The surface this binder covers is mostly a face of beta strands, edged by loops and a stretch of helix. It belongs to a MaoC family dehydratase from the Haloarculaceae, and it mixes charged side chains with threonines and small hydrophobic patches. The binder is a nanobody, numbered sequentially along its chain rather than by an antibody scheme. Every structure and every shift in binding described here is a computed prediction, unconfirmed by measurement.

The target: MESTGLDDNRINVGDRVTFSKTVSERDVKRFATASGDTNRLHLDEEYASQTRFGRRIVHGTLVCGLISAALARLPGVTIYLSQDLSFLKPAEVDDRLTAVCEVATDLGRNKYQLTTDVLDEDGDRLIEGQAAVLIDETPESGRVMVETLADS

The starting nanobody: QVQLVESGGGLVQAGGSLRLSCAASGNISDIGLWGWYRQTPGSQRELVATIFRSKYKDAGNTNYVDSVKGRFTISGDNAKNTVYLQMSSLKPEDTAVYYCNLIQVRDGDEEDEEYWGQGTQVTVSS

In silico complex, binder last:
Amino acid sequence: MESTGLDDNRINVGDRVTFSKTVSERDVKRFATASGDTNRLHLDEEYASQTRFGRRIVHGTLVCGLISAALARLPGVTIYLSQDLSFLKPAEVDDRLTAVCEVATDLGRNKYQLTTDVLDEDGDRLIEGQAAVLIDETPESGRVMVETLADS
Amino acid sequence: QVQLVESGGGLVQAGGSLRLSCAASGNISDIGLWGWYRQTPGSQRELVATIFRSKYKDAGNTNYVDSVKGRFTISGDNAKNTVYLQMSSLKPEDTAVYYCNLIQVRDGDEEDEEYWGQGTQVTVSS
């Protein structure tokens, strides 16, 4: 299907992964339940209409989840080490958002630093940031490395 | 499904200019992440410039590798499904095969589709 060039199993500076999603009212309600962040700003249209935003907005941390989804598309097992980010613009319910993550630095020993942006359909950045990840090999039989981590 | 065709390469003197074009044909998604990469023999492919494009705007978020900032400009034309790389103040170290890349951004669990052109040679003589 898709190819990144000469070596499909290797991560190179300049490689990109994306994840796009229309964030629905149902998604917001599910996230509120799962996270415990039931702020009326996200859930109650009448309440939100009286705020500076004028309408409901998506949890900033739900929007960040798209970054995690994009990073998981790197080849191998993505271990999320750190994240630095700024929120630049709120997302509204039903916005289609795209996380774009670009490998900026090969840190050695299978660690990489990526830029991590989230953009709306107009190309405006809602989030800018950077992440560090560790990429482990995909388990052959699904037993060795994952079981060891779970025991610790 | 999608084919990308680069054009506009060639031989140019240092300090000169070229405009590369990448035309896409086929079923183009509403959102695409376009890029220009370049490669010399024996080296890894280098990202040069990117543009995030949607069917709603011709202008989009752009990024450049440091070595080309101020000299190269990436832009697009949604009506033609085409992106451009305007290259000015060219240097011998810009000599490479330039490849167009398109990531067709899909929603949710659908896998993104990535396409590459065949490349266009740019040679900058000193």

All edits are to the nanobody, and each trial is built on, and compared with, the best design so far.

Q: Is the Ile31 to Thr variant predicted to bind less well than the starting design?

A: Yes, far less well. Ile31, in CDR1, rests against the target's Arg96 and Glu121, and with threonine there the complex has no reliable pose. Charged side chains have greasy stems, and the smaller, more polar threonine may cover them poorly. Ile31 stays.

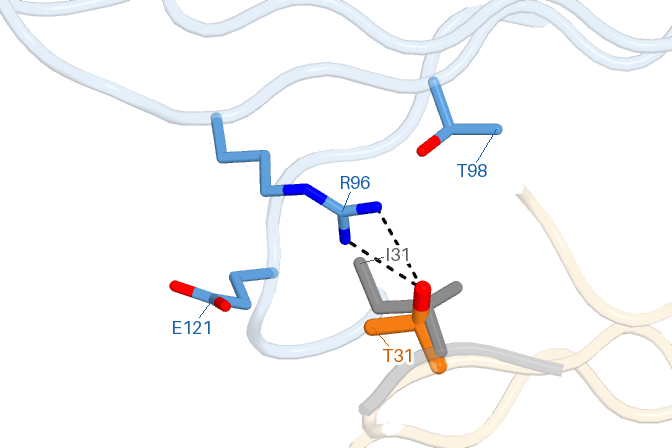
Ile31 to Thr beside the target's Arg96, Thr98 and Glu121, with the old side chain gray, the new one orange and the target's residues blue. Only one of the repeated predictions is pictured each time, with dashes for its possible hydrogen bonds; the discussion ignores those that don't recur across predictions.

Q: Real talk, is Asp30 to Glu with Glu110 to Trp bad news for binding?

A: Yes, predicted binding suffers, and the pair is dropped. In CDR1, Asp30 only grazes the target's Arg96. The longer glutamate forms a salt bridge with it but also comes close to the target's Glu121, where repulsion may cancel the gain. In CDR3, position 110 bonds to the target's Arg73 through its backbone, and tryptophan keeps that bond. Either edit could be responsible.

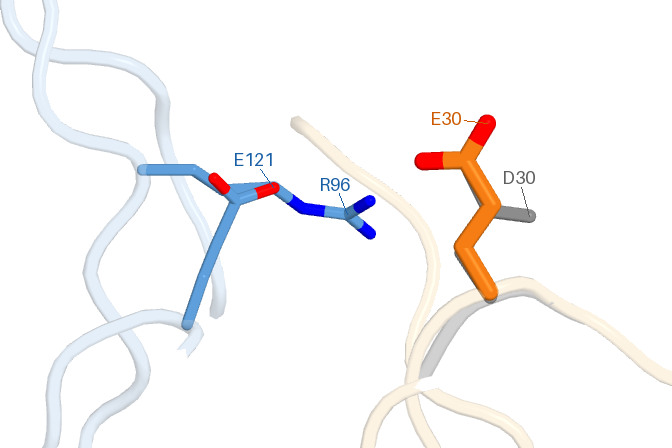
Asp30 to Glu, with the target's Arg96 and Glu121.

Q: Glu114 to Tyr: keep or toss, binding-wise?

A: Keep; predicted binding improves, and this becomes the best design so far. Glu114, in CDR3, has no lasting contact with the target. Tyrosine lies against the target's Thr4 and Gly5 and hydrogen-bonds to the backbone of its Arg16. A flat ring with a polar tip seems to suit this spot, enough to outweigh the loss of the binder's Trp34 backbone bond to Arg16.

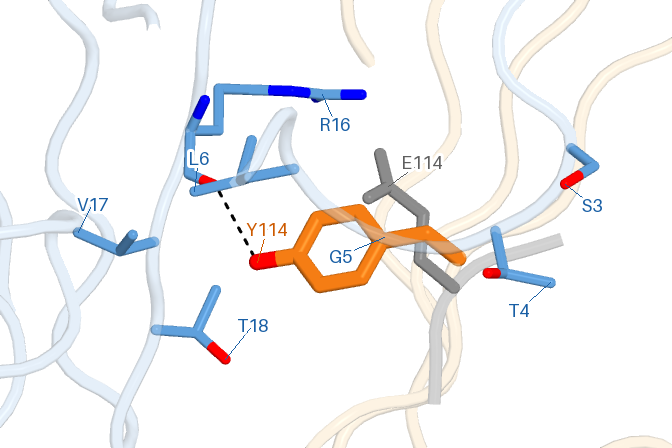
Glu114 to Tyr, with target residues including Thr4, Gly5 and Arg16.

Q: Does binding survive Tyr56 to Phe intact?

A: Yes, it is predicted to be about the same. Tyr56, in CDR2, just brushes the target's Glu121, and phenylalanine settles against that residue more closely. The hydroxyl appears to contribute little, but removing it brings no clear benefit, so tyrosine stays.

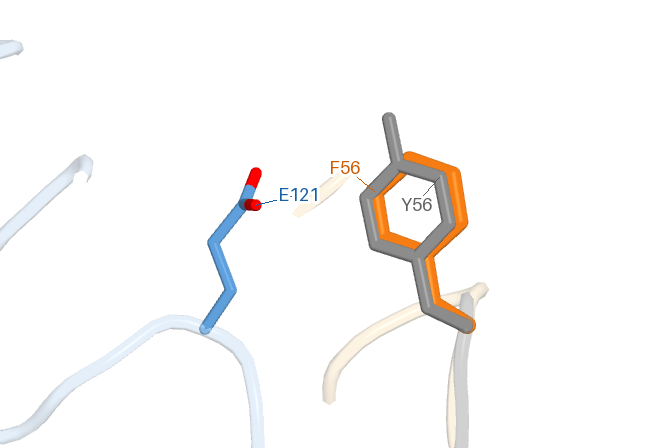
Tyr56 to Phe, with the target's Glu121.

Q: How does Tyr56 to Trp with Asn101 to Ile rate as a change to binding?

A: Very harmful, by prediction, and both are discarded. Beforehand, Tyr56 lightly touches the target's Glu121, and Asn101 in CDR3 hydrogen-bonds to the target's Arg16. The variant has no dependable pose to inspect. Isoleucine cannot make that bond and tryptophan may be too bulky, but the trial cannot separate those explanations.

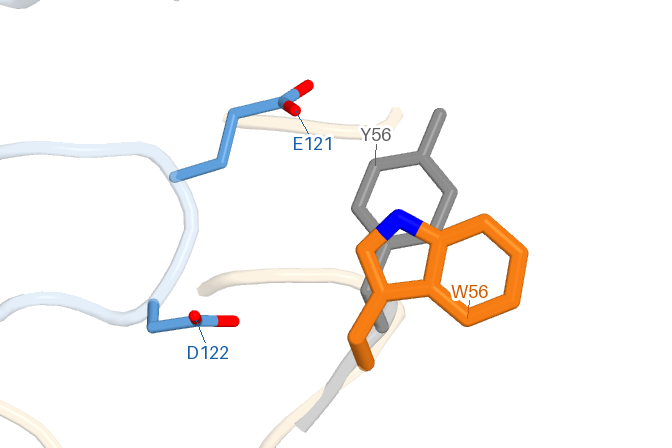
Tyr56 to Trp, with the target's Glu121 and Asp122.

Q: Is the variant with Asn101 to Glu and Asp112 to Arg expected to bind less well than the best design so far?

A: Yes, much less well, so neither edit is kept. Glu101 turns the hydrogen bond with the target's Arg16 into a salt bridge, which looks attractive. However, Asp112 in CDR3 gives up a hydrogen bond to the target's Thr18 and a salt bridge with its Arg73. The new arginine reaches the backbone of Arg73 but puts positive charge beside positive charge, a plausible source of the loss.

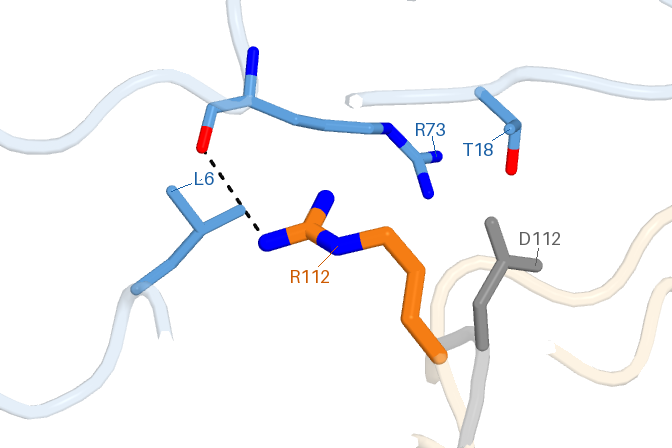
Asp112 to Arg, with the target's Leu6, Thr18 and Arg73.

Q: Should we worry about Arg106 to Tyr with Asp109 to Glu?

A: No, good news: predicted binding rises, and both edits join the best design so far. Before and after, these CDR3 positions only skim the target, 106 at Ser20 and Arg96, and 109 at Arg73, so their own contacts don't explain the gain. Elsewhere, the binder's Tyr56 closes on the target's Glu121, Asn61 meets Gly123, and Asp107 bonds to the backbone of Lys21. The effect may be indirect, through how the loop sits.

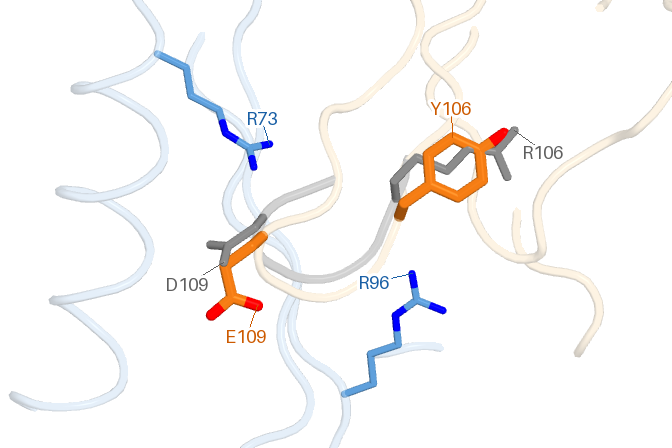
Arg106 to Tyr and Asp109 to Glu, with the target's Arg73 and Arg96.

Q: Tyr106 to Leu with Tyr114 to Trp: keep or toss?

A: Toss; computed binding worsens sharply. Leucine at 106 remains as peripheral as tyrosine. Trp114 leans on the target's Leu6, giving up tyrosine's contact with Thr4 and its bond to the Arg16 backbone. That suggests a larger ring is no substitute for tyrosine, although the leucine may share the blame.

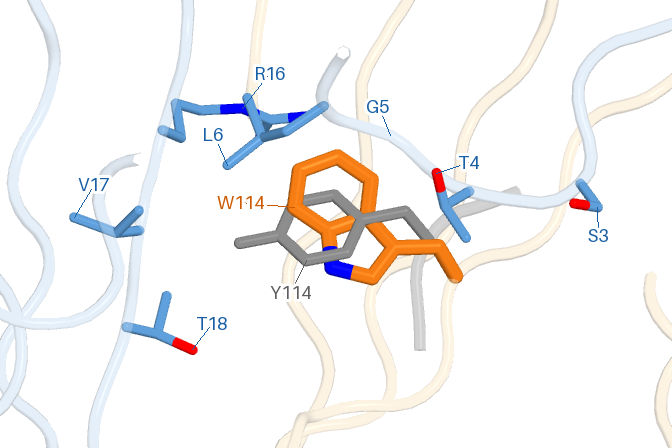
Tyr114 to Trp, with target residues including Thr4, Leu6 and Arg16.

Q: Does binding come through Leu33 to Ile with Tyr56 to Pro intact?

A: No, it is predicted to weaken, and the pair is set aside. Leu33 in CDR1 spans the target's Thr18 and Val100, while isoleucine, branching nearer the backbone, reaches only Val100. Pro56 loses most of tyrosine's contact with the target's Glu121. A new salt bridge from the binder's Lys57 to the target's Asp122 apparently fails to compensate.

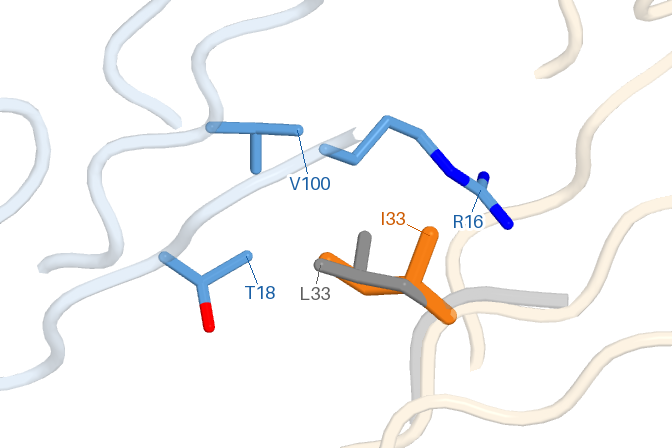
Leu33 to Ile, with the target's Arg16, Thr18 and Val100.

Q: What is the verdict on Glu109 to Trp with Asp112 to Thr?

A: Harmful, most likely: predicted binding falls, and neither is kept. Trp109 only grazes the target's Phe19 and Arg73, so its bulk adds little to glutamate's light touch. Thr112 loses aspartate's bonds to the target's Thr18 and Arg73 and hardly reaches either. Leaving that site without a good partner may be the cost.

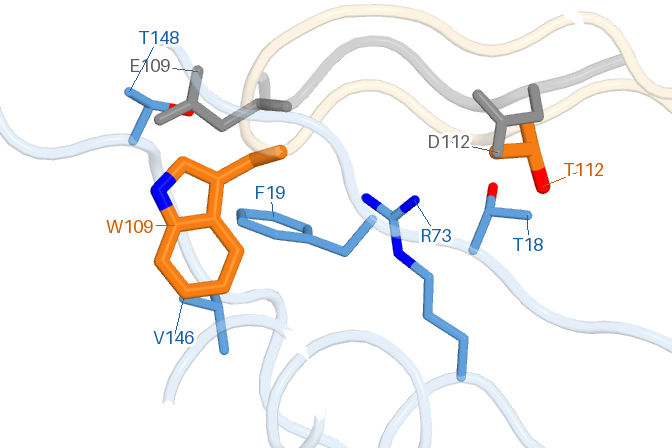
Asp112 to Thr and Glu109 to Trp, with target residues including Thr18, Phe19 and Arg73.

Q: Does the variant with Phe52 to Tyr and Asp112 to Lys bind less well than the best design so far?

A: Yes, far less well in the prediction, and it is dropped. Phe52 in CDR2 sits on the target's Thr98, Leu119 and Gly123. Tyrosine keeps these contacts and adds a bond to the backbone of the target's Asp120. Lys112 loses aspartate's bonds and brings positive charge close to the target's Arg73. The echo of the arginine variant points to repulsion, though Tyr52 is not tested alone.

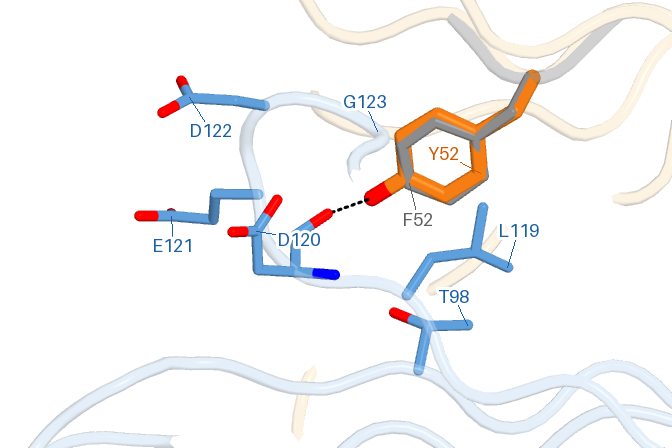
Phe52 to Tyr, with target residues including Thr98, Leu119, Asp120 and Gly123.

Q: Frankly, is Asp112 to Glu with Tyr114 to Asn bad news?

A: Yes, modelled binding suffers badly, so both are rejected. Glu112 bonds to the side chain and backbone of the target's Thr18 but, despite keeping the negative charge, loses the salt bridge with Arg73. Asn114 makes no steady contact where tyrosine reached the target's Thr4 and Arg16. Given the earlier gain from Tyr114, its removal probably contributes.

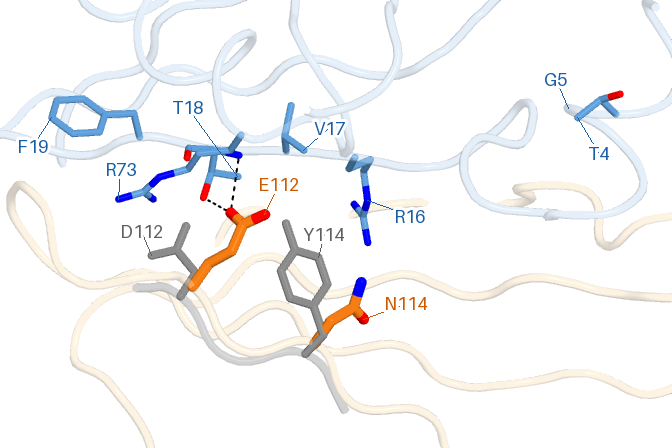
Asp112 to Glu and Tyr114 to Asn, with target residues including Thr4, Arg16, Thr18 and Arg73.

Q: Ile103 to Leu with Tyr106 to Phe: keep or toss?

A: Toss; predicted binding is far worse, conservative as these edits look. In CDR3, Ile103 lies against the target's Arg16, and leucine touches Thr18 as well. Phe106 stays at the fringe, like tyrosine. Meanwhile the binder's Leu33 loses the target's Thr18, and Phe52 loses Thr98. Leucine may displace its neighbors, but the contacts don't clearly account for so large a drop.

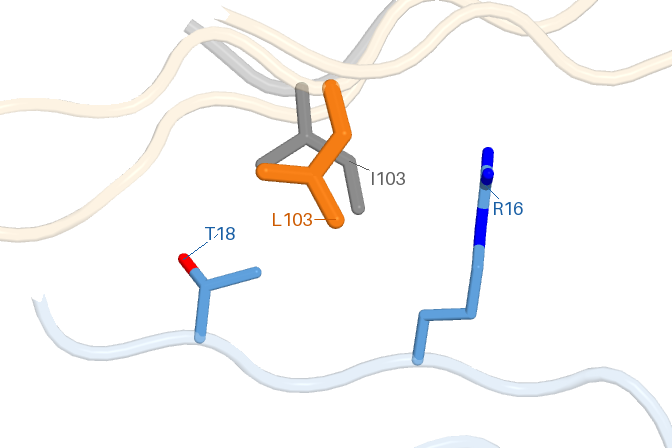
Ile103 to Leu, with the target's Arg16 and Thr18.

Q: Does binding survive Tyr56 to Arg with Asp112 to Asn intact?

A: Yes, and it is predicted to improve, making this the best design so far. Arg56 keeps tyrosine's contact with the target's Glu121 and adds a salt bridge, a natural match for this acidic loop. Asn112 gives up the salt bridge with the target's Arg73 but nestles against Thr18 and bonds to its backbone. Neither edit can take sole credit, but a negative charge at 112 is evidently not essential.

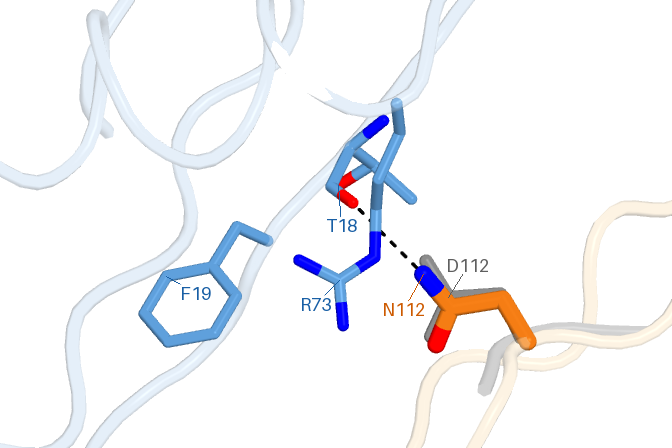
Asp112 to Asn, with the target's Thr18, Phe19 and Arg73.

Q: How would you rate Ser54 to Thr with Tyr106 to Gly?

A: Neutral, most likely: predicted binding is about level, and the edits are not adopted. In CDR2, Thr54 keeps serine's bond to the backbone of the target's Glu121 and adds some packing. Gly106 replaces tyrosine's glancing contact with a backbone bond to the target's Arg96. Losses elsewhere, including the binder's Tyr114 bond to Arg16, may offset these gains. A ring at 106 appears dispensable, at least alongside Thr54.

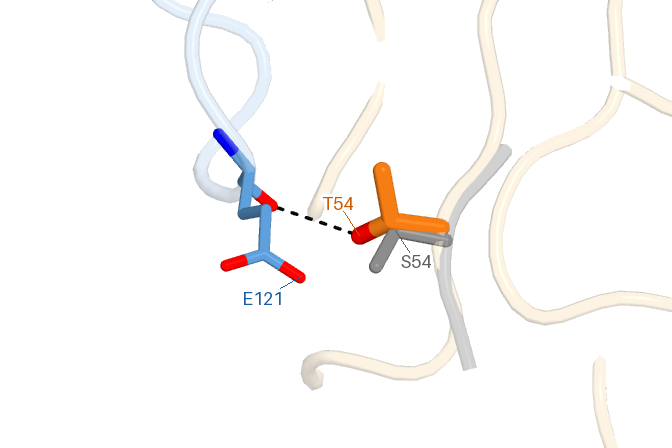
Ser54 to Thr, with the target's Glu121.

Q: Is the variant with Leu33 to Ala and Ile103 to Pro predicted to bind less well than the best design so far?

A: Yes, by a wide margin, and it is discarded. Leu33 covers the target's Thr18 and Val100, and Ile103 lies along its Arg16. With both replaced, no trustworthy pose emerges. Alanine removes hydrophobic bulk and proline constrains the backbone, so either could undermine the fit to the strands.

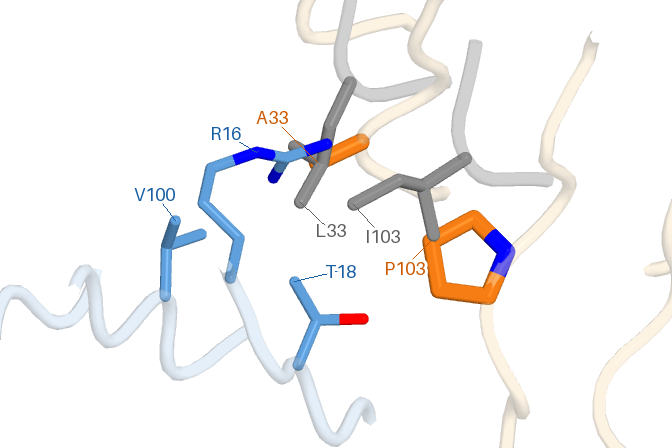
Leu33 to Ala and Ile103 to Pro, with the target's Arg16, Thr18 and Val100.

Q: Honestly, does Ala59 to Phe with Asp107 to Trp spell trouble?

A: Yes, predicted binding suffers greatly, and neither is kept. Ala59 in CDR2 brushes the target's Asp122, while phenylalanine finds no stable partner. Trp107 trades aspartate's bond to the backbone of the target's Thr22 for broad contact with Ser20, Lys21, Arg96 and Glu121. However, the binder's Ile31, Leu33 and Phe52 lose their hold on Arg96, Thr18 and Thr98, respectively. The large ring may be wedging established contacts apart.

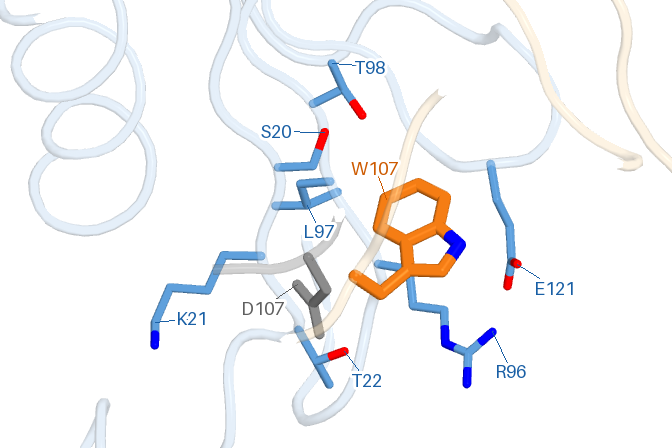
Asp107 to Trp, with target residues including Ser20, Lys21, Thr22, Arg96 and Glu121.

The best design overall carries Tyr56 to Arg, Arg106 to Tyr, Asp109 to Glu, Asp112 to Asn and Glu114 to Tyr. It is predicted to bind far better than the starting nanobody, with a confidently modelled interface.

Its sequence: QVQLVESGGGLVQAGGSLRLSCAASGNISDIGLWGWYRQTPGSQRELVATIFRSKRKDAGNTNYVDSVKGRFTISGDNAKNTVYLQMSSLKPEDTAVYYCNLIQVYDGEEENEYYWGQGTQVTVSS

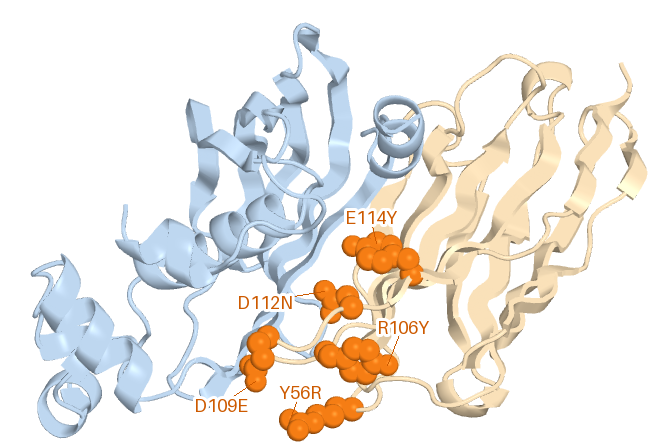
The whole final complex, with the target pale blue, the binder pale orange and the side chains that differ from the start as orange spheres.

So what does this target want? Across its strands, the predictions favor snug hydrophobic side chains: the binder's Ile31 on the target's Arg96, Leu33 on Thr18 and Val100, Phe52 on Thr98 and Leu119, and Ile103 on Arg16. Every variant that alters these does worse, though only Ile31 is changed alone.

Around that core, they favor well-placed polar groups. The binder's Asn101 bonds to the target's Arg16, and Tyr114, the one gain traced to a single edit, reaches that residue's backbone. Asp107 and Gly108 hold the strand at the target's Thr22 and Ser20. The preferred pairing of Arg56 and Asn112 sets a positive charge against the target's Glu121 and a small amide against its Thr18, while Ser54 bonds to the Glu121 backbone. Tyr106 and Glu109 help as a pair, for unclear reasons. The framework's Tyr37, Gln44, Leu47 and Asn61 also touch the target but go untested.

The predictions argue against positive charge at 112 beside the target's Arg73, against trimming the hydrophobic core, and against adding bulk for its own sake, since every variant that introduces a tryptophan fares worse. An extra contact is worth little if it costs the fit already in place.